Scientist: The target is a DOPA 4,5-dioxygenase from Burkholderiales, or possibly one domain of it, and the binder is an 89-residue minibinder.

Target sequence: MNATDTRTIADWHAHVYFDAVTRDAAWQLRQVIEARFASELQSGALRLGRFHERPVGPHPMWSFQLGFGAGLLTPMLAWLALNHGALDVFMHPNTGDALVDHRDSAVWIGRSHVLVLDRLIA

Starting binder: SLSSFSEEDKQKNLEEAEREIEEIVKTEEGRVIKEVYLEQKGIKDGEYYSEEEVNDMADYLESQLMYGVFIDPDGNVRDSEGNLLRKNQ

Predicted starting complex, target first:
Amino acid sequence: MNATDTRTIADWHAHVYFDAVTRDAAWQLRQVIEARFASELQSGALRLGRFHERPVGPHPMWSFQLGFGAGLLTPMLAWLALNHGALDVFMHPNTGDALVDHRDSAVWIGRSHVLVLDRLIA
Amino acid sequence: SLSSFSEEDKQKNLEEAEREIEEIVKTEEGRVIKEVYLEQKGIKDGEYYSEEEVNDMADYLESQLMYGVFIDPDGNVRDSEGNLLRKNQ
């Protein structure tokens, strides 16, 4: 068994999942994240994607994305673990292999969900 | 206190969608995906689109890029399922 070098990870994504029932809770969580990580958003160390009120790509639910490098992984994971509330979060590394990154390298906070992986190119 | 998703938030989201489309179409891959979107929807290529069209286009382009678009050996552009998006000209 050969371990994969973590330096192959270019960055990380975290996707906060929601639906029509939990939309307001997701929007409120997004605002709390913006306040807590304001300096990281300003510097570009944390990136905040659009608020999607429909499934996009492999995501089976509505979502918004957080993008960040290794330097924010620990604080982001810790903060989300304690503050995700009723919302589920899908985190994954980005290594250049989208299928492996989403299927095999998933980290879930809260409940996991079945992703739409049929169309991902390995 | 925290606010609900307002009309101002919708406008900011729309402006971000417009920015994303502008960035995506800087590549040939992105331009082709936009052309396919417009053709499939029966929308004339122009200088502006409705708010609904902008949001829908941005979501479509984002999804296609996440799944991947490729150029086959014959120069045709295909989606991740292998469907022909644009024939080599």

Where is the site?

Colleague: It spans the target's helix around W27, a loop from R50 to H59, and the stretch around R119. The binder's N-terminal loop lies against the helix, its helices 1 and 3 meet the loop, and its Y67 and S80 reach target R119. All structures and outcomes here come from computation, with no affinity measured.

Scientist: What does K12->R do in the first trial?

Colleague: The ranking hardly moves, so the start remains the working design. Both side chains are positive, and neither makes steady contact with the target from this spot on helix 1.

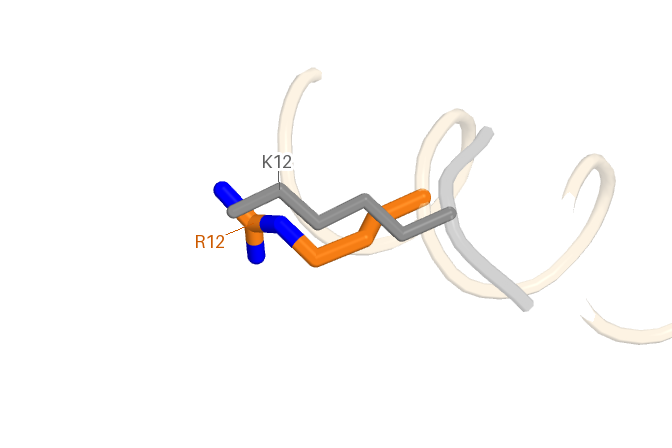
K12->R, with the old side chain gray and the new one orange; target residues, blue when drawn, are too distant to appear. Dashes in these pictures mark polar contacts in a single prediction; only those that persist from model to model count as bonds in the text.

Scientist: What about D59->E/M66->V?

Colleague: It ranks far lower and is dropped. On binder helix 3, D59 forms salt bridges with target R50 and R54 and a hydrogen bond to H52, while binder M66 rests on target G57 and P58. The variant has no reliable pose. A longer acid may misplace the charge, and valine suits helices poorly, but either change could be responsible.

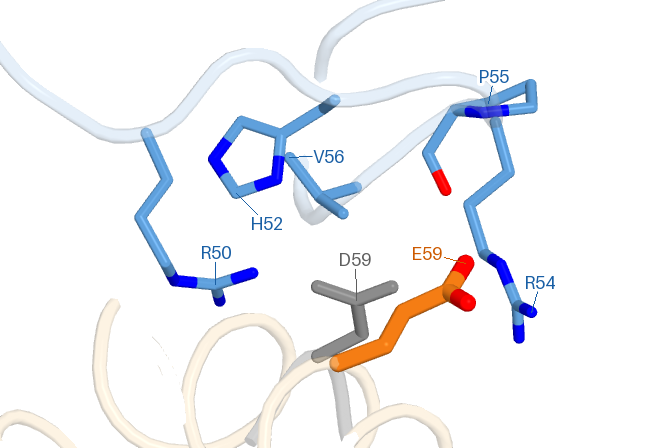
D59->E, with the variant laid onto the earlier pose, beside target R50, H52 and R54.

Scientist: And F5->M, in the N-terminal loop?

Colleague: That is predicted to weaken binding, so F5 stays. Its ring lies against target W27 and F51. Losing aromatic packing may matter in this design, but the variant's placement is too uncertain to tell.

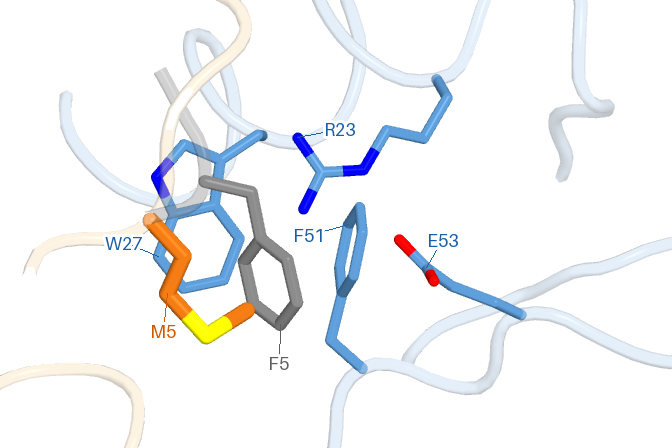
F5->M near target R23, W27, F51 and E53.

Scientist: How does E39->K/V69->P fare?

Colleague: It ranks higher and becomes the working design. Position 39 is in helix 2 and 69 in a loop, and neither holds a target contact before or after. Elsewhere, binder F5 gains packing with target R23 and E53 and a backbone hydrogen bond to D24, while binder L2, N13 and A17 give up contacts. Proline may stiffen the loop, though its effect cannot be separated from the charge reversal.

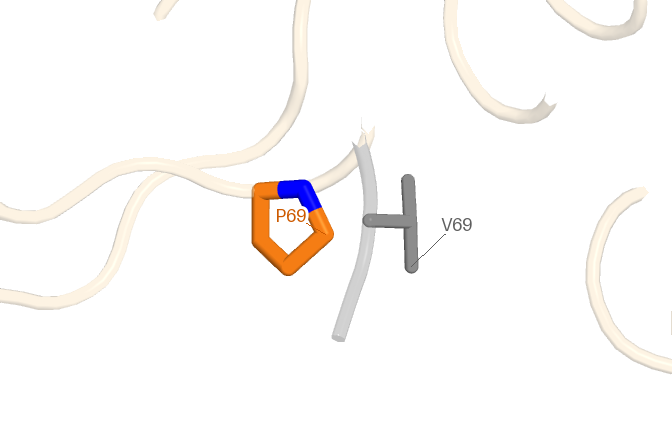
V69->P, with the old binder laid onto the new pose and no target residue close enough to draw.

Scientist: What happens with S80->T?

Colleague: Binding is predicted to strengthen, and T80 is carried forward. With either residue, this loop position hydrogen bonds through its backbone to target R119, so the contacts don't explain the gain. Perhaps the branched side chain steadies the loop.

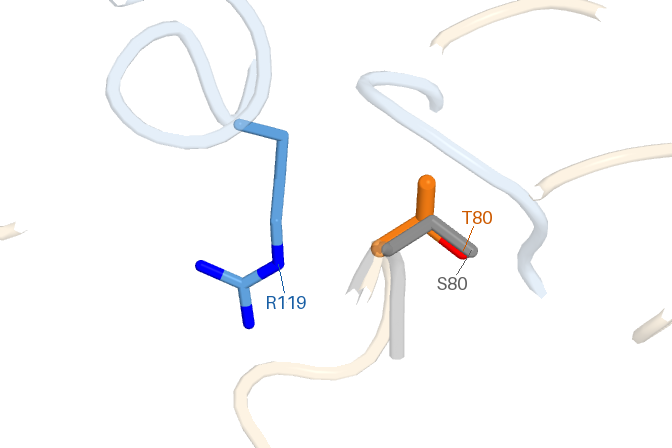
S80->T beside target R119.

Scientist: And F70->M, on the binder's first strand?

Colleague: It ranks lower, so F70 remains. Phenylalanine sits against target D118 and R119, whereas methionine shifts to R119 and I121. Binder I71 loses its backbone pairing with target I121 and its contact with A122, and binder Y67 loses its hydrogen bond to target H59. The rigid ring probably helps position this whole segment.

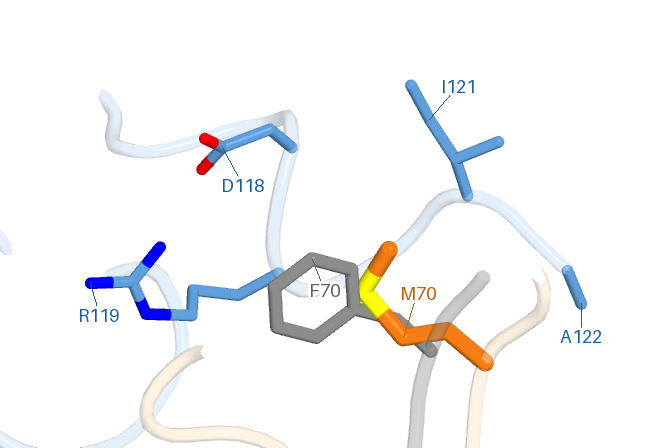
F70->M with target D118, R119, I121 and A122.

Scientist: What does S3->V/E81->A give?

Colleague: A much lower rank, and neither change is kept. Both positions are in loops. Binder S3 rests against target Q28, while valine only grazes D24, Q28 and Q31. Binder E81 brushes target R119, and alanine has no lasting contact. Removing polar groups beside a polar surface may be costly, but such light contacts hardly account for so large a drop.

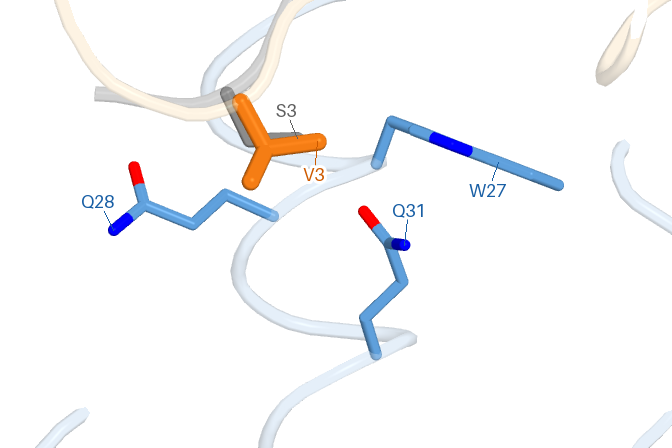
S3->V near target W27, Q28 and Q31.

Scientist: How about D59->Q?

Colleague: It is predicted to weaken binding sharply and is discarded. Glutamine still touches target H52 and R54 and hydrogen bonds to the backbone of target E53, but the salt bridges to R50 and R54 disappear. Binder E62 also loses its bridge to target R50. A neutral amide apparently cannot replace a negative charge between these arginines.

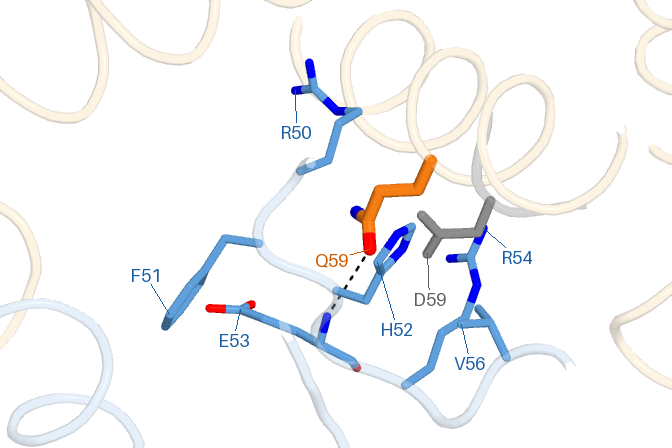
D59->Q among target R50, H52, E53 and R54.

Scientist: And E53->V/I71->T in the binder?

Colleague: It ranks about level, leaving the working design as it is. Position 53, in helix 3, has no steady contact either way. Threonine at 71 gives up packing against target A122 but keeps the backbone hydrogen bond with I121, suggesting that the backbone matters more here than that packing.

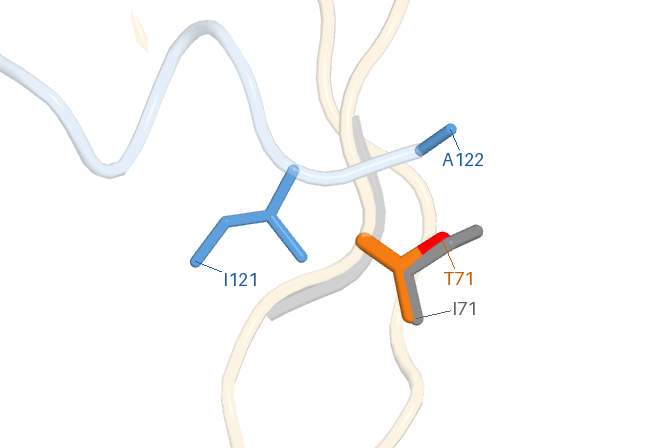
I71->T beside target I121 and A122.

Scientist: What comes of N13->D, in helix 1?

Colleague: The design ranks far lower, so N13 is retained. Asparagine lies against target W27, while aspartate only skims R50 and F51. Binder F5 also loses its bond to target D24, and binder D59 its packing with target V56. The two side chains are similar in shape, so the likely problem is a charge next to an aromatic patch.

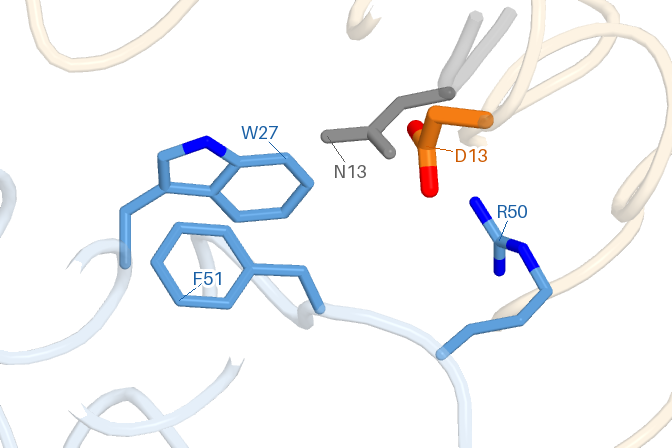
N13->D with target W27, R50 and F51.

Scientist: What about D56->W, in helix 3?

Colleague: This change ranks higher and joins the working design. Aspartate has a salt bridge with target R54. Tryptophan gives that up, still lies against the arginine, and hydrogen bonds to it through the backbone, while binder D59 stops packing there but keeps its bridge. A broad aromatic face can suit arginine, which may outweigh the lost charge.

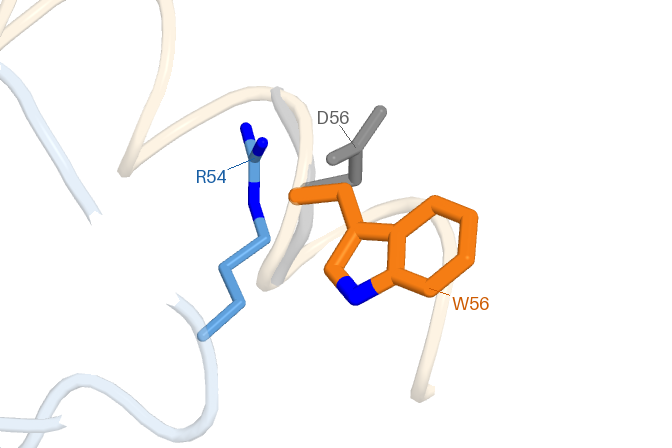
D56->W beside target R54.

Scientist: How does A17->D/T80->H compare?

Colleague: It falls far down the ranking and is set aside. Binder A17, in helix 1, lightly touches target R50, and binder T80 bonds through its backbone to target R119. No dependable pose emerges for the variant. Aspartate might repel the binder's nearby acids, or histidine might fit the loop badly; the trial cannot distinguish them.

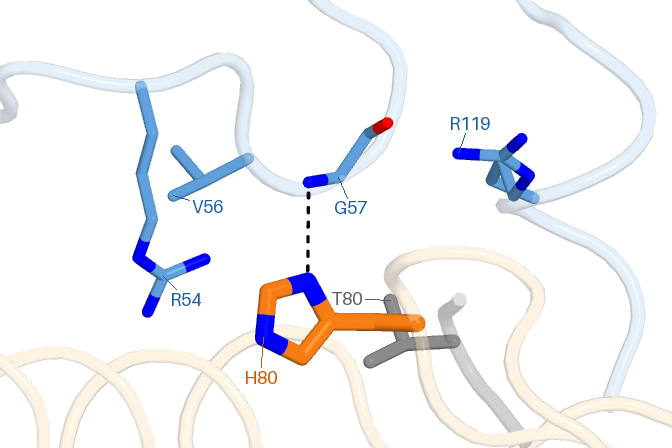
T80->H near target R54, V56, G57 and R119.

Scientist: And F5->L/D59->L?

Colleague: Predicted binding weakens greatly, and both original residues stay. The pair removes the ring against target R23, W27 and F51 along with the acid serving R50, H52 and R54, and the variant cannot be placed with confidence. Given the glutamine result, losing the charge at 59 is a plausible cause, though L5 may contribute.

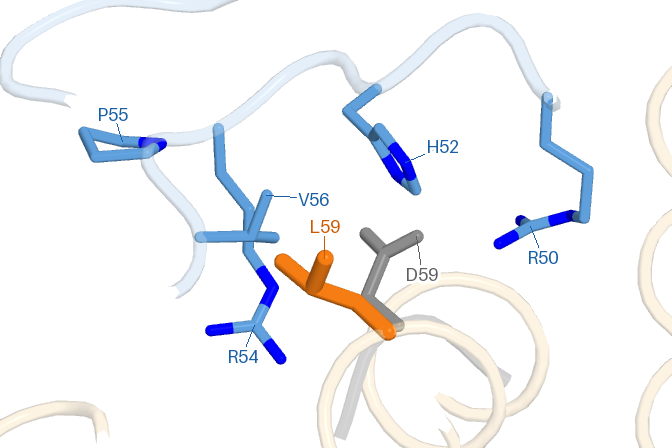
D59->L, with the variant laid onto the earlier pose, near target R50, H52 and R54.

Scientist: What does F5->M do on the present working design?

Colleague: This time the rank is essentially unchanged, and F5 is kept. Methionine covers target W27 and F51, though without the R23 contact or the backbone bond to D24. A flexible hydrophobic side chain can apparently stand in for the ring, depending on the rest of the binder.

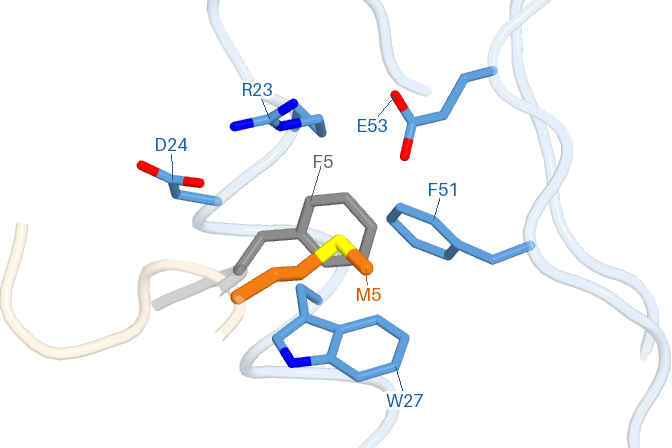
F5->M with target R23, D24, W27 and F51.

Scientist: What about S3->W/I71->M?

Colleague: That ranks lower and is not adopted. Serine only brushes target W27, Q28 and Q31, and tryptophan, despite its size, merely brushes D24, Q28 and Q31. Methionine keeps the backbone pairing with target I121 but loses A122. The variant with T71 tolerates that same loss, which casts suspicion on W3 without isolating it.

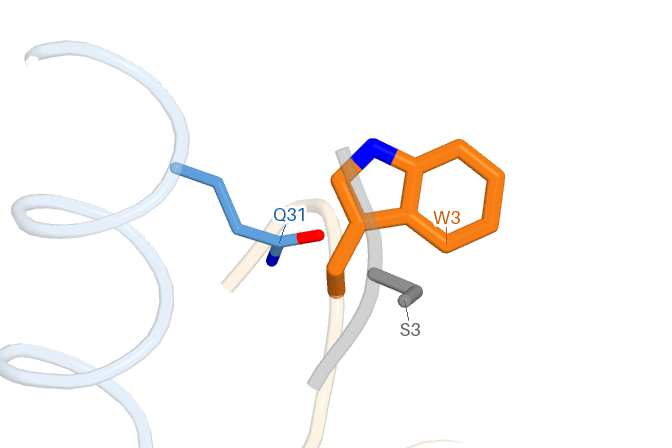
S3->W near target Q31.

Scientist: And K12->R on this background?

Colleague: It again makes no real difference to the rank and is left out. Neither lysine nor arginine engages the target steadily.

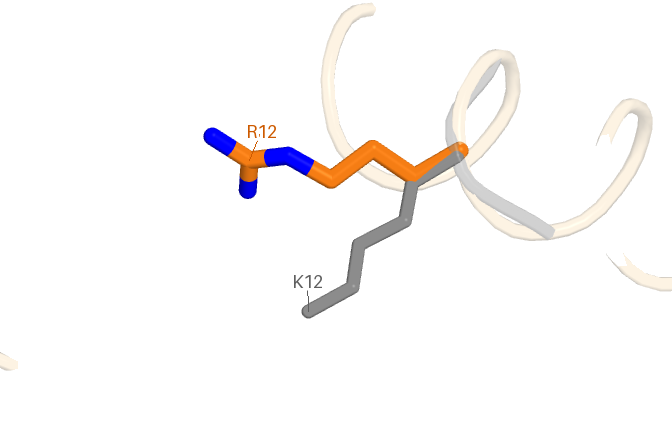
K12->R, with no target residue near enough to draw.

Scientist: What about K12->R/L14->V?

Colleague: Together they are predicted to strengthen binding, and both enter the working design. Since R12 alone is neutral, the gain points to V14, by itself or in combination. Neither helix 1 position has a stable target contact before or after, so any effect is presumably indirect.

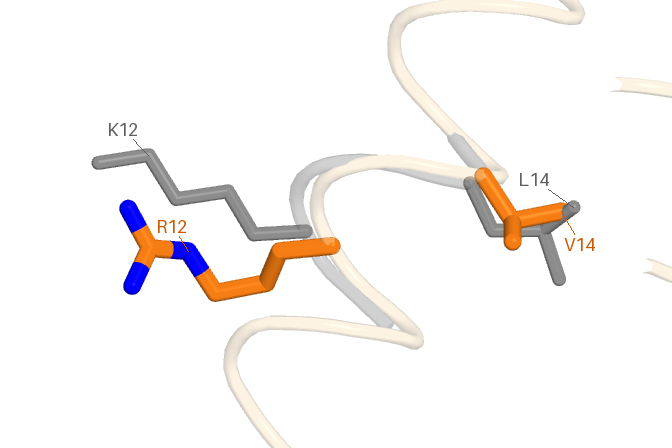
K12->R/L14->V, with no target residue within drawing range.

Scientist: How does T80->Q do?

Colleague: It ranks about the same, so T80 stays. Glutamine preserves the backbone hydrogen bond to target R119, packs against that residue and adds a bond to its backbone. The cost of ordering a long, flexible side chain may cancel the benefit.

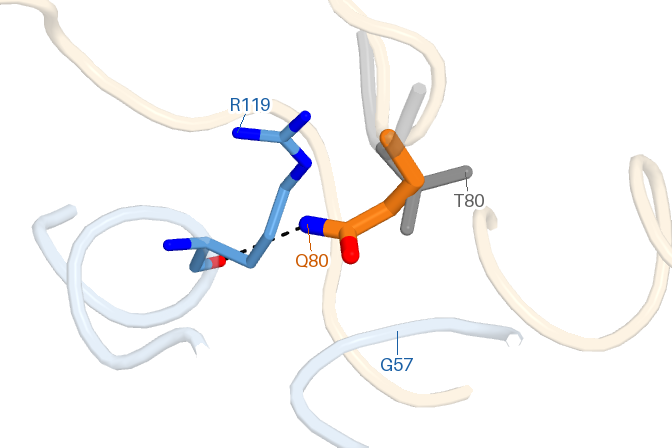
T80->Q beside target G57 and R119.

Scientist: Which design is best overall?

Colleague: The one carrying K12->R/L14->V/E39->K/D56->W/V69->P/S80->T. It ranks far higher than the start, and its interface is predicted with confidence.

Final binder: SLSSFSEEDKQRNVEEAEREIEEIVKTEEGRVIKEVYLKQKGIKDGEYYSEEEVNWMADYLESQLMYGPFIDPDGNVRDTEGNLLRKNQ

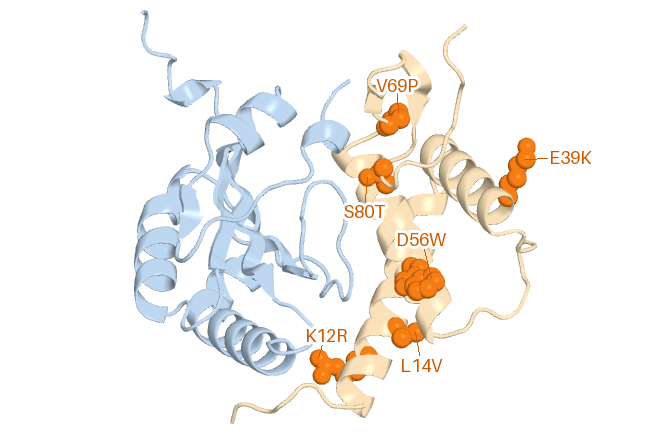
The whole final complex, with the target pale blue, the binder pale orange, and side chains that differ from the start as orange spheres.

Scientist: So what does this target want from a binder?

Colleague: The predictions favor acids facing target R50, H52 and R54. Aspartate at binder 59 is central, accompanied by binder E20, E62 and E81, while position 56 does better as a tryptophan against target R54. At target W27 and F51, they favor a large hydrophobic residue at binder 5, most consistently phenylalanine, with neutral asparagine at 13.

Binder Y67 covers target G57, P58 and L120. Next to it, the favored arrangement is an aromatic ring at binder 70, backbone pairing from 71 to target I121, and threonine or glutamine at binder 80. Changes away from the interface can also raise the rank, while extra contacts need not.

The predictions argue against neutralizing position 59, putting an acid at 13, or trading the ring at 70 for methionine. Hydrophobic replacements at 3 and the pair A17->D/T80->H also look unfavorable, though that evidence comes only from combined changes.